Fitting a nanobody to an Albugo thioredoxin domain

A site made largely of leucine, isoleucine and aromatic side chains poses a chemical problem: a binder must cover greasy surface closely without burying backbone polar groups that have no partner. The target here, a thioredoxin domain-containing protein from Albugo, presents such a site across helix, strand and loop. Every structure and binding outcome described below is computed, not measured.

Target sequence: MMEVSQSVKDADHWNQILAISEQKLVVVDLHKSWCGPCKIMEPTYKRLIAEIENAQERLLFVSLDQSMLLIETENTPSCKPRFLLFRERKPIVEIAGANAPKLEFLVRQHCPSLKSNDEDP

Starting nanobody: EVQLVESGGGLVQPGGSLRLSCAASGRTSSIYIMGWFRQAPGKGRELVASISRRSGRTYYPDSVEGRFTISRDNAKRMVYLQMNSLRAEDTAVYYCAADDSRGGIGIAAYWGQGTQVTVSS

Modelled complex:
């Protein structure tokens, strides 16, 4: 289990990821093709998965190649990634760059509780 | 849902021009952005032009900037790519693509079948 994230393969796969965002927080590494997914964030992903209770039911990390998009290209020299947090099929937060402290804070803030009635008030 | 049909490809000499057309049909109200990708033999697919339905904002990578022009006719549900000063390296299959606004990030969800452009003396 060395891979903590998955690459979006096509628009149908993205639609499946959006459906998952109704149950989990989806963290999207939006990267340029020539840079690939941001590897320096992998330790942060691993720490969040280890520390968040039931993480695999509450959190999903994916990567999305900007070449799949109609509005952004690879022509800039910067490898600065963008991170998008999705819930309920909508982007709720955007983070510029590989800002691990900010990503961790926002993931913990927006990571949903398990949808269970066991904890009713 | 959405169907895209390209036309206008063909054989042209270096320095020549071609105009590609893309007709959109079906439930086109969900389209926010349209554009053109190309794929040369043995290479990855690359975005060569896009245009926003609402703002008319366009994008071009450096490789075609100044030579290619994307335009639209929203009333006819058409998008056009005027290709001038064509070079051998522009030889590729050109695909019209459109987003699905349900995803919110401009991912290319609908694709035409492609039209061949060949630049050869």
């Amino acid at each position: 289990m060395m891979e903590v994230s998955q690459s979006v393969k096509d628009a149908d796969h993205w639609n499946q990821i959006l459906a998952i965002s109704e149950q989990k927080l989806v963290v999207v590494d939006l990267h340029k093709s020539w840079c690939g997914p941001c590897k320096i964030m992998e330790p942060t992903y691993k720490r969040l998965i280890a520390e968040i209770e039931n993480a695999q039911e509450r959190l999903l990390f994916v990567s999305l190649d900007q070449s799949m998009l109609l509005i952004e290209t690879e022509n800039t020299p910067s490898c600065k990634p963008r991170f998008l947090l999705f819930r309920e099929r909508k982007p709720i937060v955007e983070i510029a760059g590989a800002n691990a402290p900010k990503l961790e804070f926002l993931v913990r803030q927006h990571c949903p509780s398990l949808k269970s009635n066991d904890e009713d008030p | 849902e959405v169907q895209l049909v390209e036309s206008g490809g063909g054989l042209v000499q270096p320095g020549g021009s071609l105009r590609l057309s893309c007709a959109a049909s079906g439930r086109t109200s969900s389209i926010y952005i349209m554009g053109w990708f190309r794929q040369a033999p043995g290479k990855g697919r690359e975005l060569v032009a896009s245009i926003s339905r609402r703002s008319g904002r366009t994008y071009y990578p450096d490789s075609v900037e100044g030579r290619f022009t994307i335009s639209r006719d929203n009333a006819k549900r058409m998008v056009y790519l005027q290709m001038n000063s064509l070079r051998a390296e522009d030889t590729a299959v050109y695909y019209c693509a459109a987003d699905d606004s349900r995803g919110g990030i401009g991912i290319a969800a609908y694709w035409g079948q492609g039209t061949q452009v060949t630049v050869s003396s």

Residues are numbered sequentially along each chain, without antibody numbering conventions. At the start, binder I33, F37, L47 and A108 gather around target L70, whose backbone hydrogen-bonds to binder S50 and G106. In the binder's CDR3 loop, I105 and I107 lie against target W14 and L69.

Trial 1 makes the CDR3 edits G106S and A108P. G106 pairs its backbone with that of target L70, while A108 packs on L70 and makes a backbone hydrogen bond with target M68. The pair is likely beneficial for binding relative to the start, and is carried forward. S106 and P108 keep the L70 contacts, the M68 bond disappears, and binder R102 gains a backbone hydrogen bond to target W14. Both edits restrict backbone freedom, which may help hold the loop in shape.

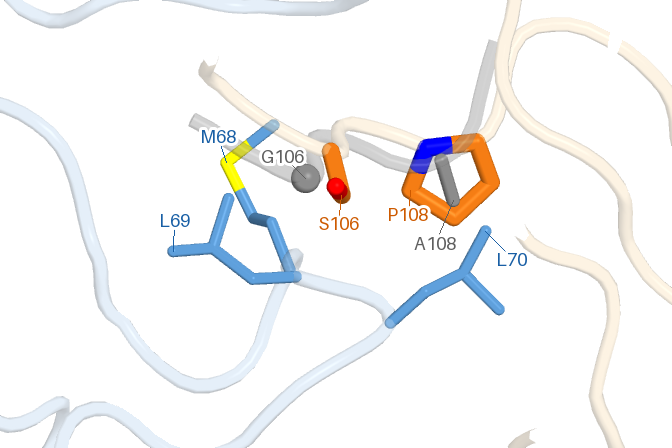
G106S and A108P beside target M68, L69 and L70, with old side chains gray, new ones orange and target residues blue. In every panel, a dashed line is a polar contact in that particular model; the text counts only contacts that most of the models share.

Trial 2 tries S106E and P108A, at the residues that hydrogen-bond to and pack against target L70, respectively. Incorporating them is predicted to reduce affinity greatly. No reliable pose emerges. A carboxylate may be costly to bury here, though the proline is lost at the same time.

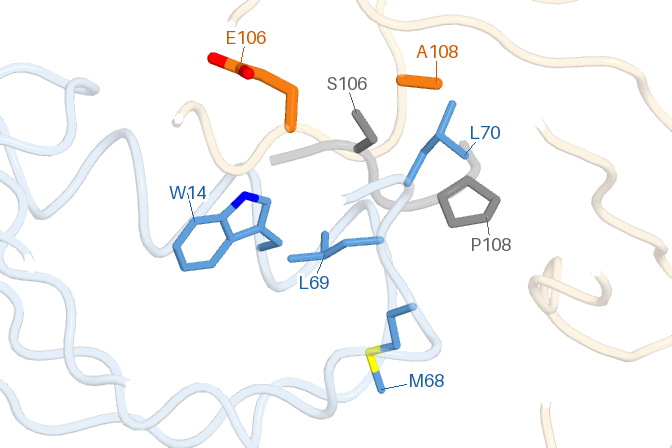
S106E and P108A with target W14 and M68 to L70.

Trial 3 replaces the same neighbors of target L70 through S106P and P108S. This binder is predicted to be a far weaker hit than the best design so far. Its placement is uncertain. Proline lacks an amide hydrogen and could disturb the backbone pairing, while serine offers less nonpolar surface at 108.

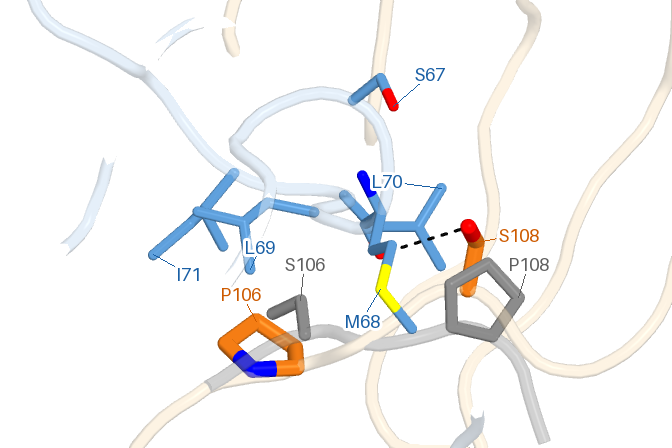
S106P and P108S with target S67 to I71.

Trial 4 combines G103L and I107L. G103 grazes target L18, F86, R89 and P91, and I107 packs on target D10, A11, W14, L64 and L69. The combination is likely very detrimental to binding. The nanobody shifts toward target E72, losing its hydrogen bonds to L70 and W14; L107 retains only target A11, and L103 just brushes P91. The contacts do not explain what drives the shift.

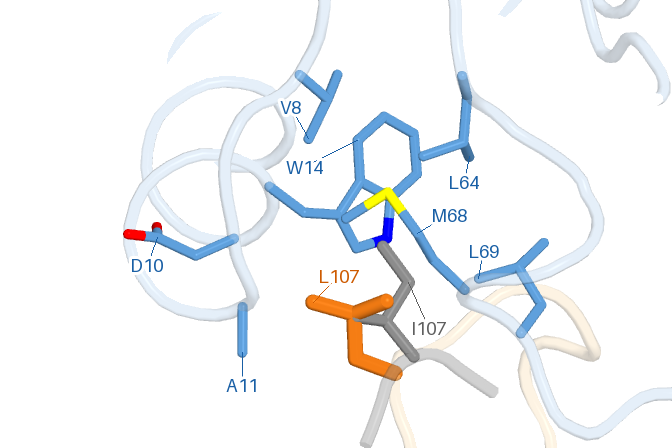
I107L among target V8, D10, A11, W14, L64, M68 and L69.

Trial 5 pairs G35M in CDR1 with S106A. G35 lies at the edge of target L70, and S106 bonds to its backbone. These edits are expected to lower affinity sharply. The model finds no convincing arrangement. Methionine may crowd L70, although the loss of the serine hydroxyl could also contribute.

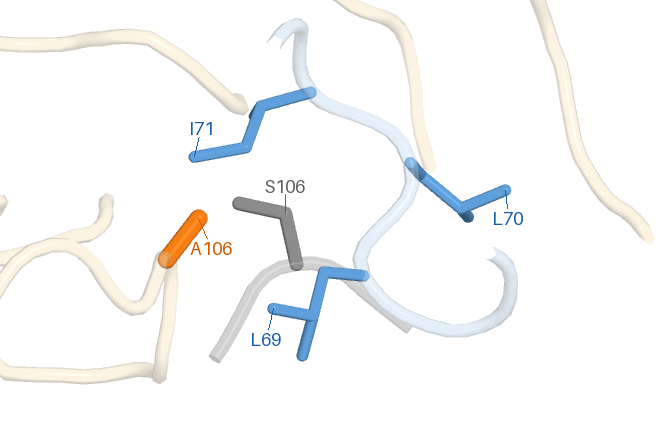
S106A beside target L69, L70 and I71.

Trial 6 makes D99G and I107L. D99 only skims target L70, while I107 covers the patch around target A11 and W14. The binder is predicted to be a stronger hit, and becomes the best design so far. G99 remains peripheral, and L107 packs on target A11, W14, L64, M68 and L69. Leucine can therefore fit here despite trial 4. Removing a charge near L70 may help, or glycine may let the loop settle.

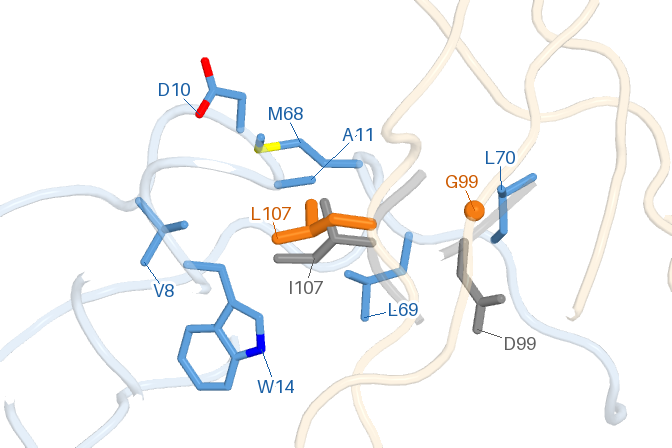
I107L and D99G with target V8, D10, A11, W14 and M68 to L70.

Trial 7 introduces I33W and S50W. I33 rests on target L70 and I71, and S50 now hydrogen-bonds to the I71 backbone. Relative to the best design so far, the pair is likely highly detrimental to binding. No dependable complex is obtained. Two indole rings probably demand more room than this target loop leaves.

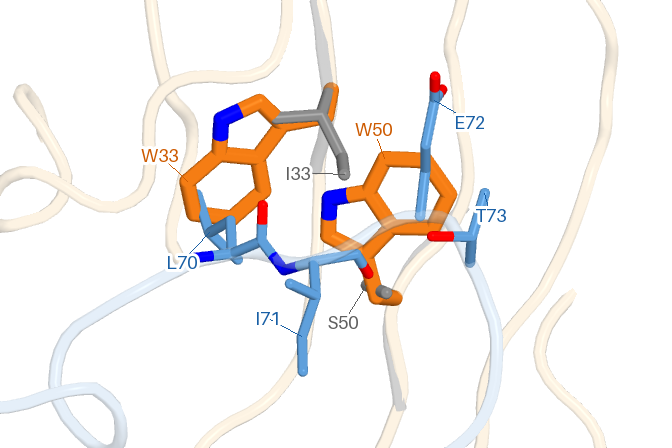
S50W and I33W, overlaid on the earlier pose, with target L70 to T73.

Trial 8 tests Y59M and L107H. Y59, in CDR2, lies against target I71, E72 and E74, and L107 occupies the patch beside target W14. Incorporating both is predicted to weaken binding severely. The pose is unresolved. Polar histidine may suit the greasy patch poorly, and methionine gives up the broad face of tyrosine.

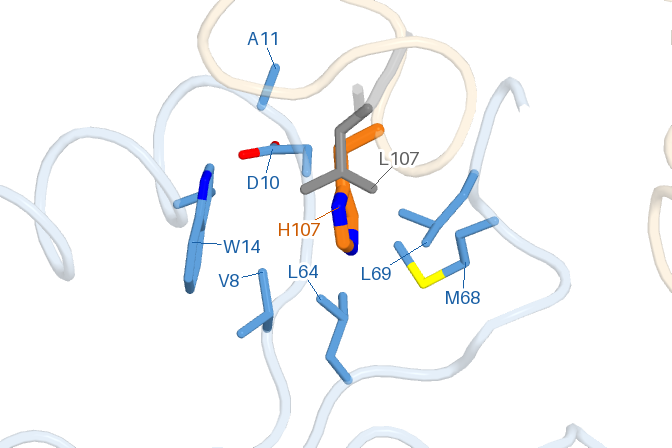
L107H, overlaid on the earlier pose, with target V8, D10, A11, W14, L64, M68 and L69.

Trial 9 makes R53S and G103L. R53 has no persistent target contact, and G103 lightly touches target L18, F86, R89 and P91. The result is a stronger predicted hit than the best design so far, and both edits are kept. S53 likewise makes no steady contact, but L103 packs on target W14 and L18 and takes over R102's backbone hydrogen bond to W14. Binder I105 gains target F86, and S106 adds packing and another hydrogen bond at L70, while I105 and L107 lose target L64.

Covering more of the helix plausibly helps, though R53S may contribute. Both leucines of trial 4 are now present, so their effect appears to depend on the surrounding sequence.

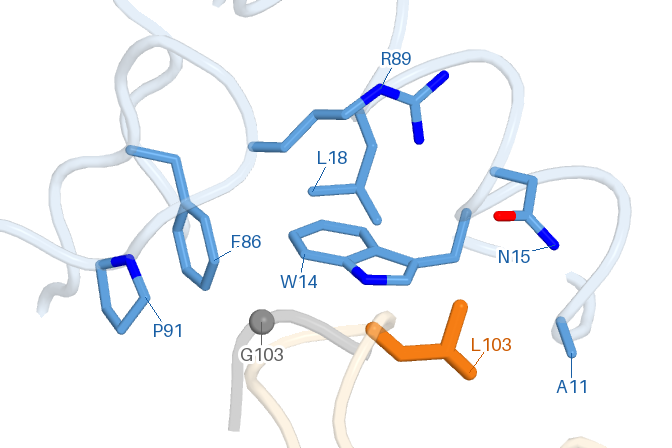
G103L with target A11, W14, N15, L18, F86, R89 and P91.

Trial 10 tries G104F and I105Y. G104 grazes target F86 and P91, and I105 packs on target W14 and F86. The edits are likely strongly detrimental to binding. F104 meets P91, while Y105 reaches target L30, L69, I71, L84 and F86 and hydrogen-bonds to target R82. However, the L103 bond to W14, the added S106 bond to L70 and the packing of Y59 on I71 all vanish. The rings seem to gain their contacts at the expense of better ones.

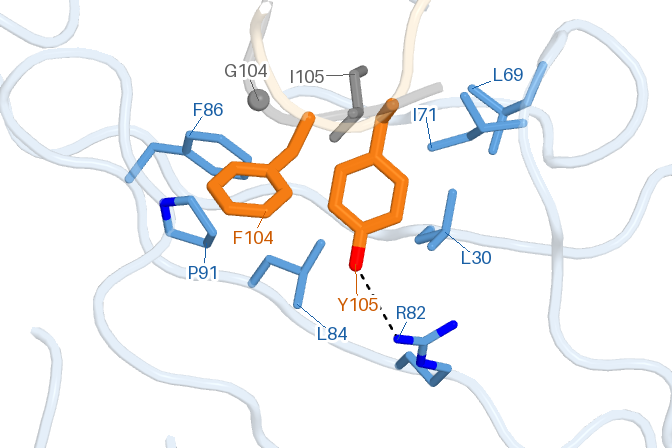
I105Y and G104F with target L30, L69, I71, R82, L84, F86 and P91.

Trial 11 makes S106R and L107Y. S106 bonds to and packs on target L70, and L107 contacts target A11, W14, M68 and L69. Incorporating them is expected to cut affinity steeply. No trustworthy pose is found, perhaps because both side chains are too large for this closely fitted stretch.

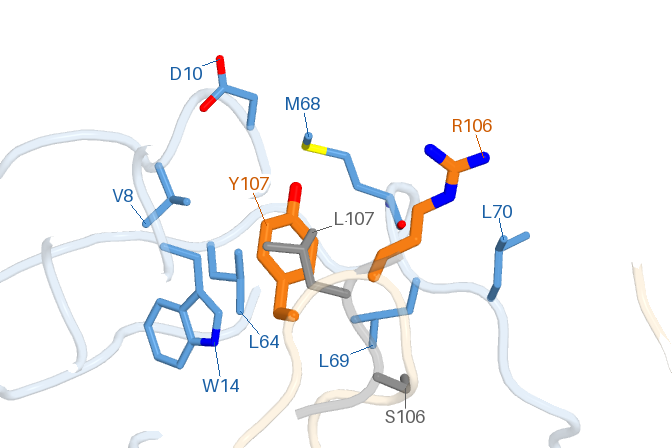
L107Y and S106R with target V8, D10, W14, L64 and M68 to L70.

Trial 12 combines L103G and S106N, changing the residue on target W14 and L18 and the one bonded to target L70. This binder is a much weaker predicted hit. The pose moves: G103 merely brushes target L69, N106 lies on W14 and L69 instead of L70, and binder I105 leaves target F86. Giving up both holds probably lets the loop slip.

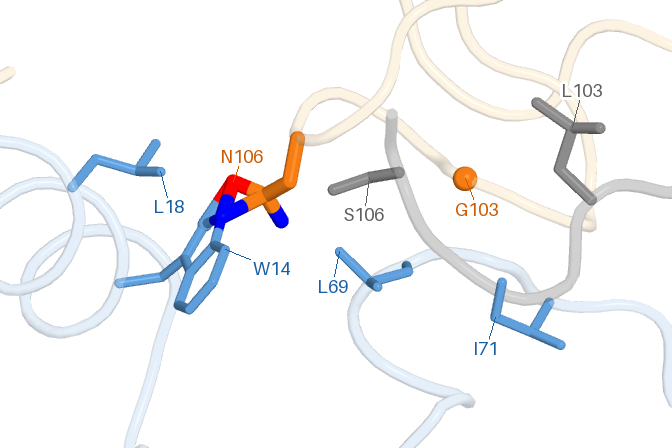
S106N and L103G with target W14, L18, L69 and I71, the old binder overlaid on the new pose.

Trial 13 tests A98G and G104R. A98 is in slight contact with target L70, and G104 with target F86 and P91. The pair is likely very unfavorable for binding. G98 stays marginal, R104 pairs its backbone with target E72, and binder I33 gains target I71. Yet binder L103 loses W14 and L47 loses L70. As in trial 10, replacing G104 may distort the loop, though neither trial isolates that edit.

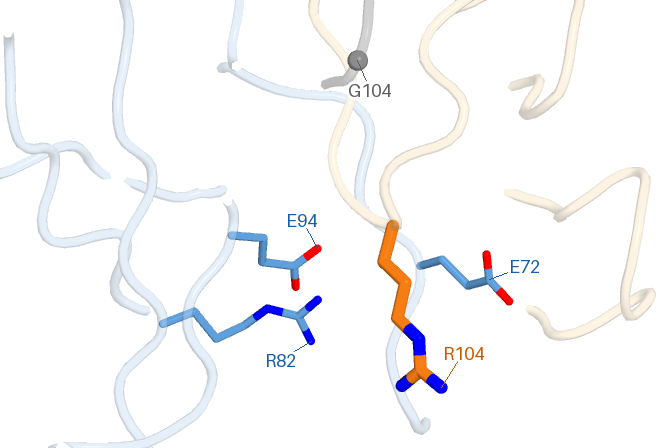
G104R with target E72, R82 and E94, the old binder overlaid on the new pose.

Trial 14 makes L103N and I105V. Both old residues pack on target W14, with L103 also reaching L18 and I105 reaching F86. The edits are predicted to reduce affinity substantially. N103 keeps the backbone bond and packing at W14 but loses L18, and V105 trades F86 for target L64. Because the hydrogen bond survives, reduced nonpolar coverage is the likely cause.

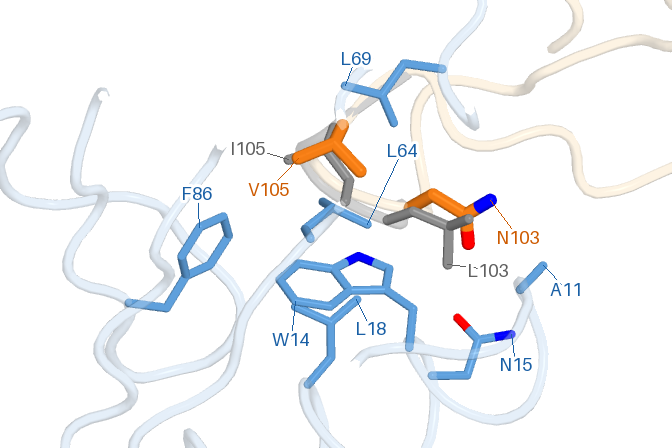
L103N and I105V with target A11, W14, N15, L18, L64, L69 and F86.

Trial 15 pairs A97Y with P108A. A97 just reaches target L70, and P108 packs against it. The binder is modelled as a far weaker hit than the best design so far. It has no well-defined pose. Alanine at 108 is compatible with the starting complex, so crowding by tyrosine is plausible, perhaps compounded by a looser loop.

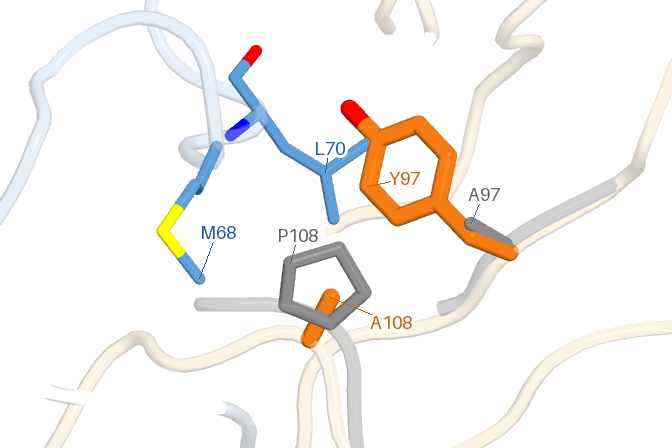
P108A and A97Y, overlaid on the earlier pose, with target M68 and L70.

The overall best is the design from trial 9, carrying R53S, D99G, G103L, G106S, I107L and A108P. It is predicted to bind far better than the start, and its interface is modelled with confidence.

Final nanobody: EVQLVESGGGLVQPGGSLRLSCAASGRTSSIYIMGWFRQAPGKGRELVASISSRSGRTYYPDSVEGRFTISRDNAKRMVYLQMNSLRAEDTAVYYCAAGDSRLGISLPAYWGQGTQVTVSS

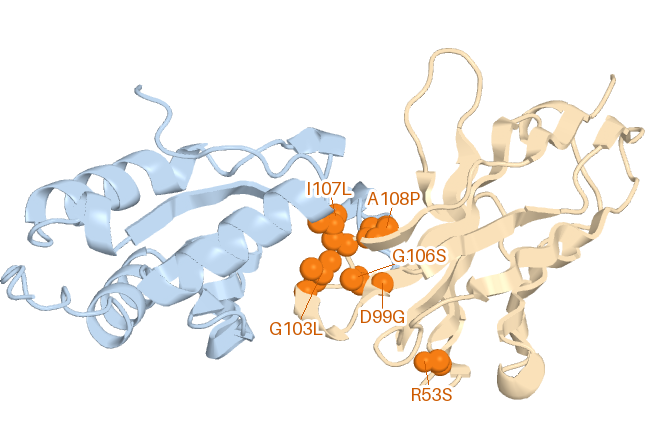
The final complex, with the target pale blue, the binder pale orange and side chains that differ from the start as orange spheres.

The predictions favor a binder that encloses target L70 and covers the surface around target W14. Binder I33, F37, L47 and P108 supply the nonpolar enclosure, with Y59 against target I71 and a small serine at 106 bonding to the L70 backbone. Medium aliphatic side chains suit the rest: leucine at 103 for target W14 and L18, isoleucine at 105 for W14 and F86, and leucine at 107 for A11, W14, M68 and L69.

Because the edits come in pairs, individual preferences remain inferences. On that basis, the predictions favor keeping glycine at 104 and avoiding added bulk at 33, 35, 50 and 97, large or charged residues at 106, rings at 105 and 107, and a polar side chain at 103. New contacts appear to be worth little when they displace the hold on target W14 and L70.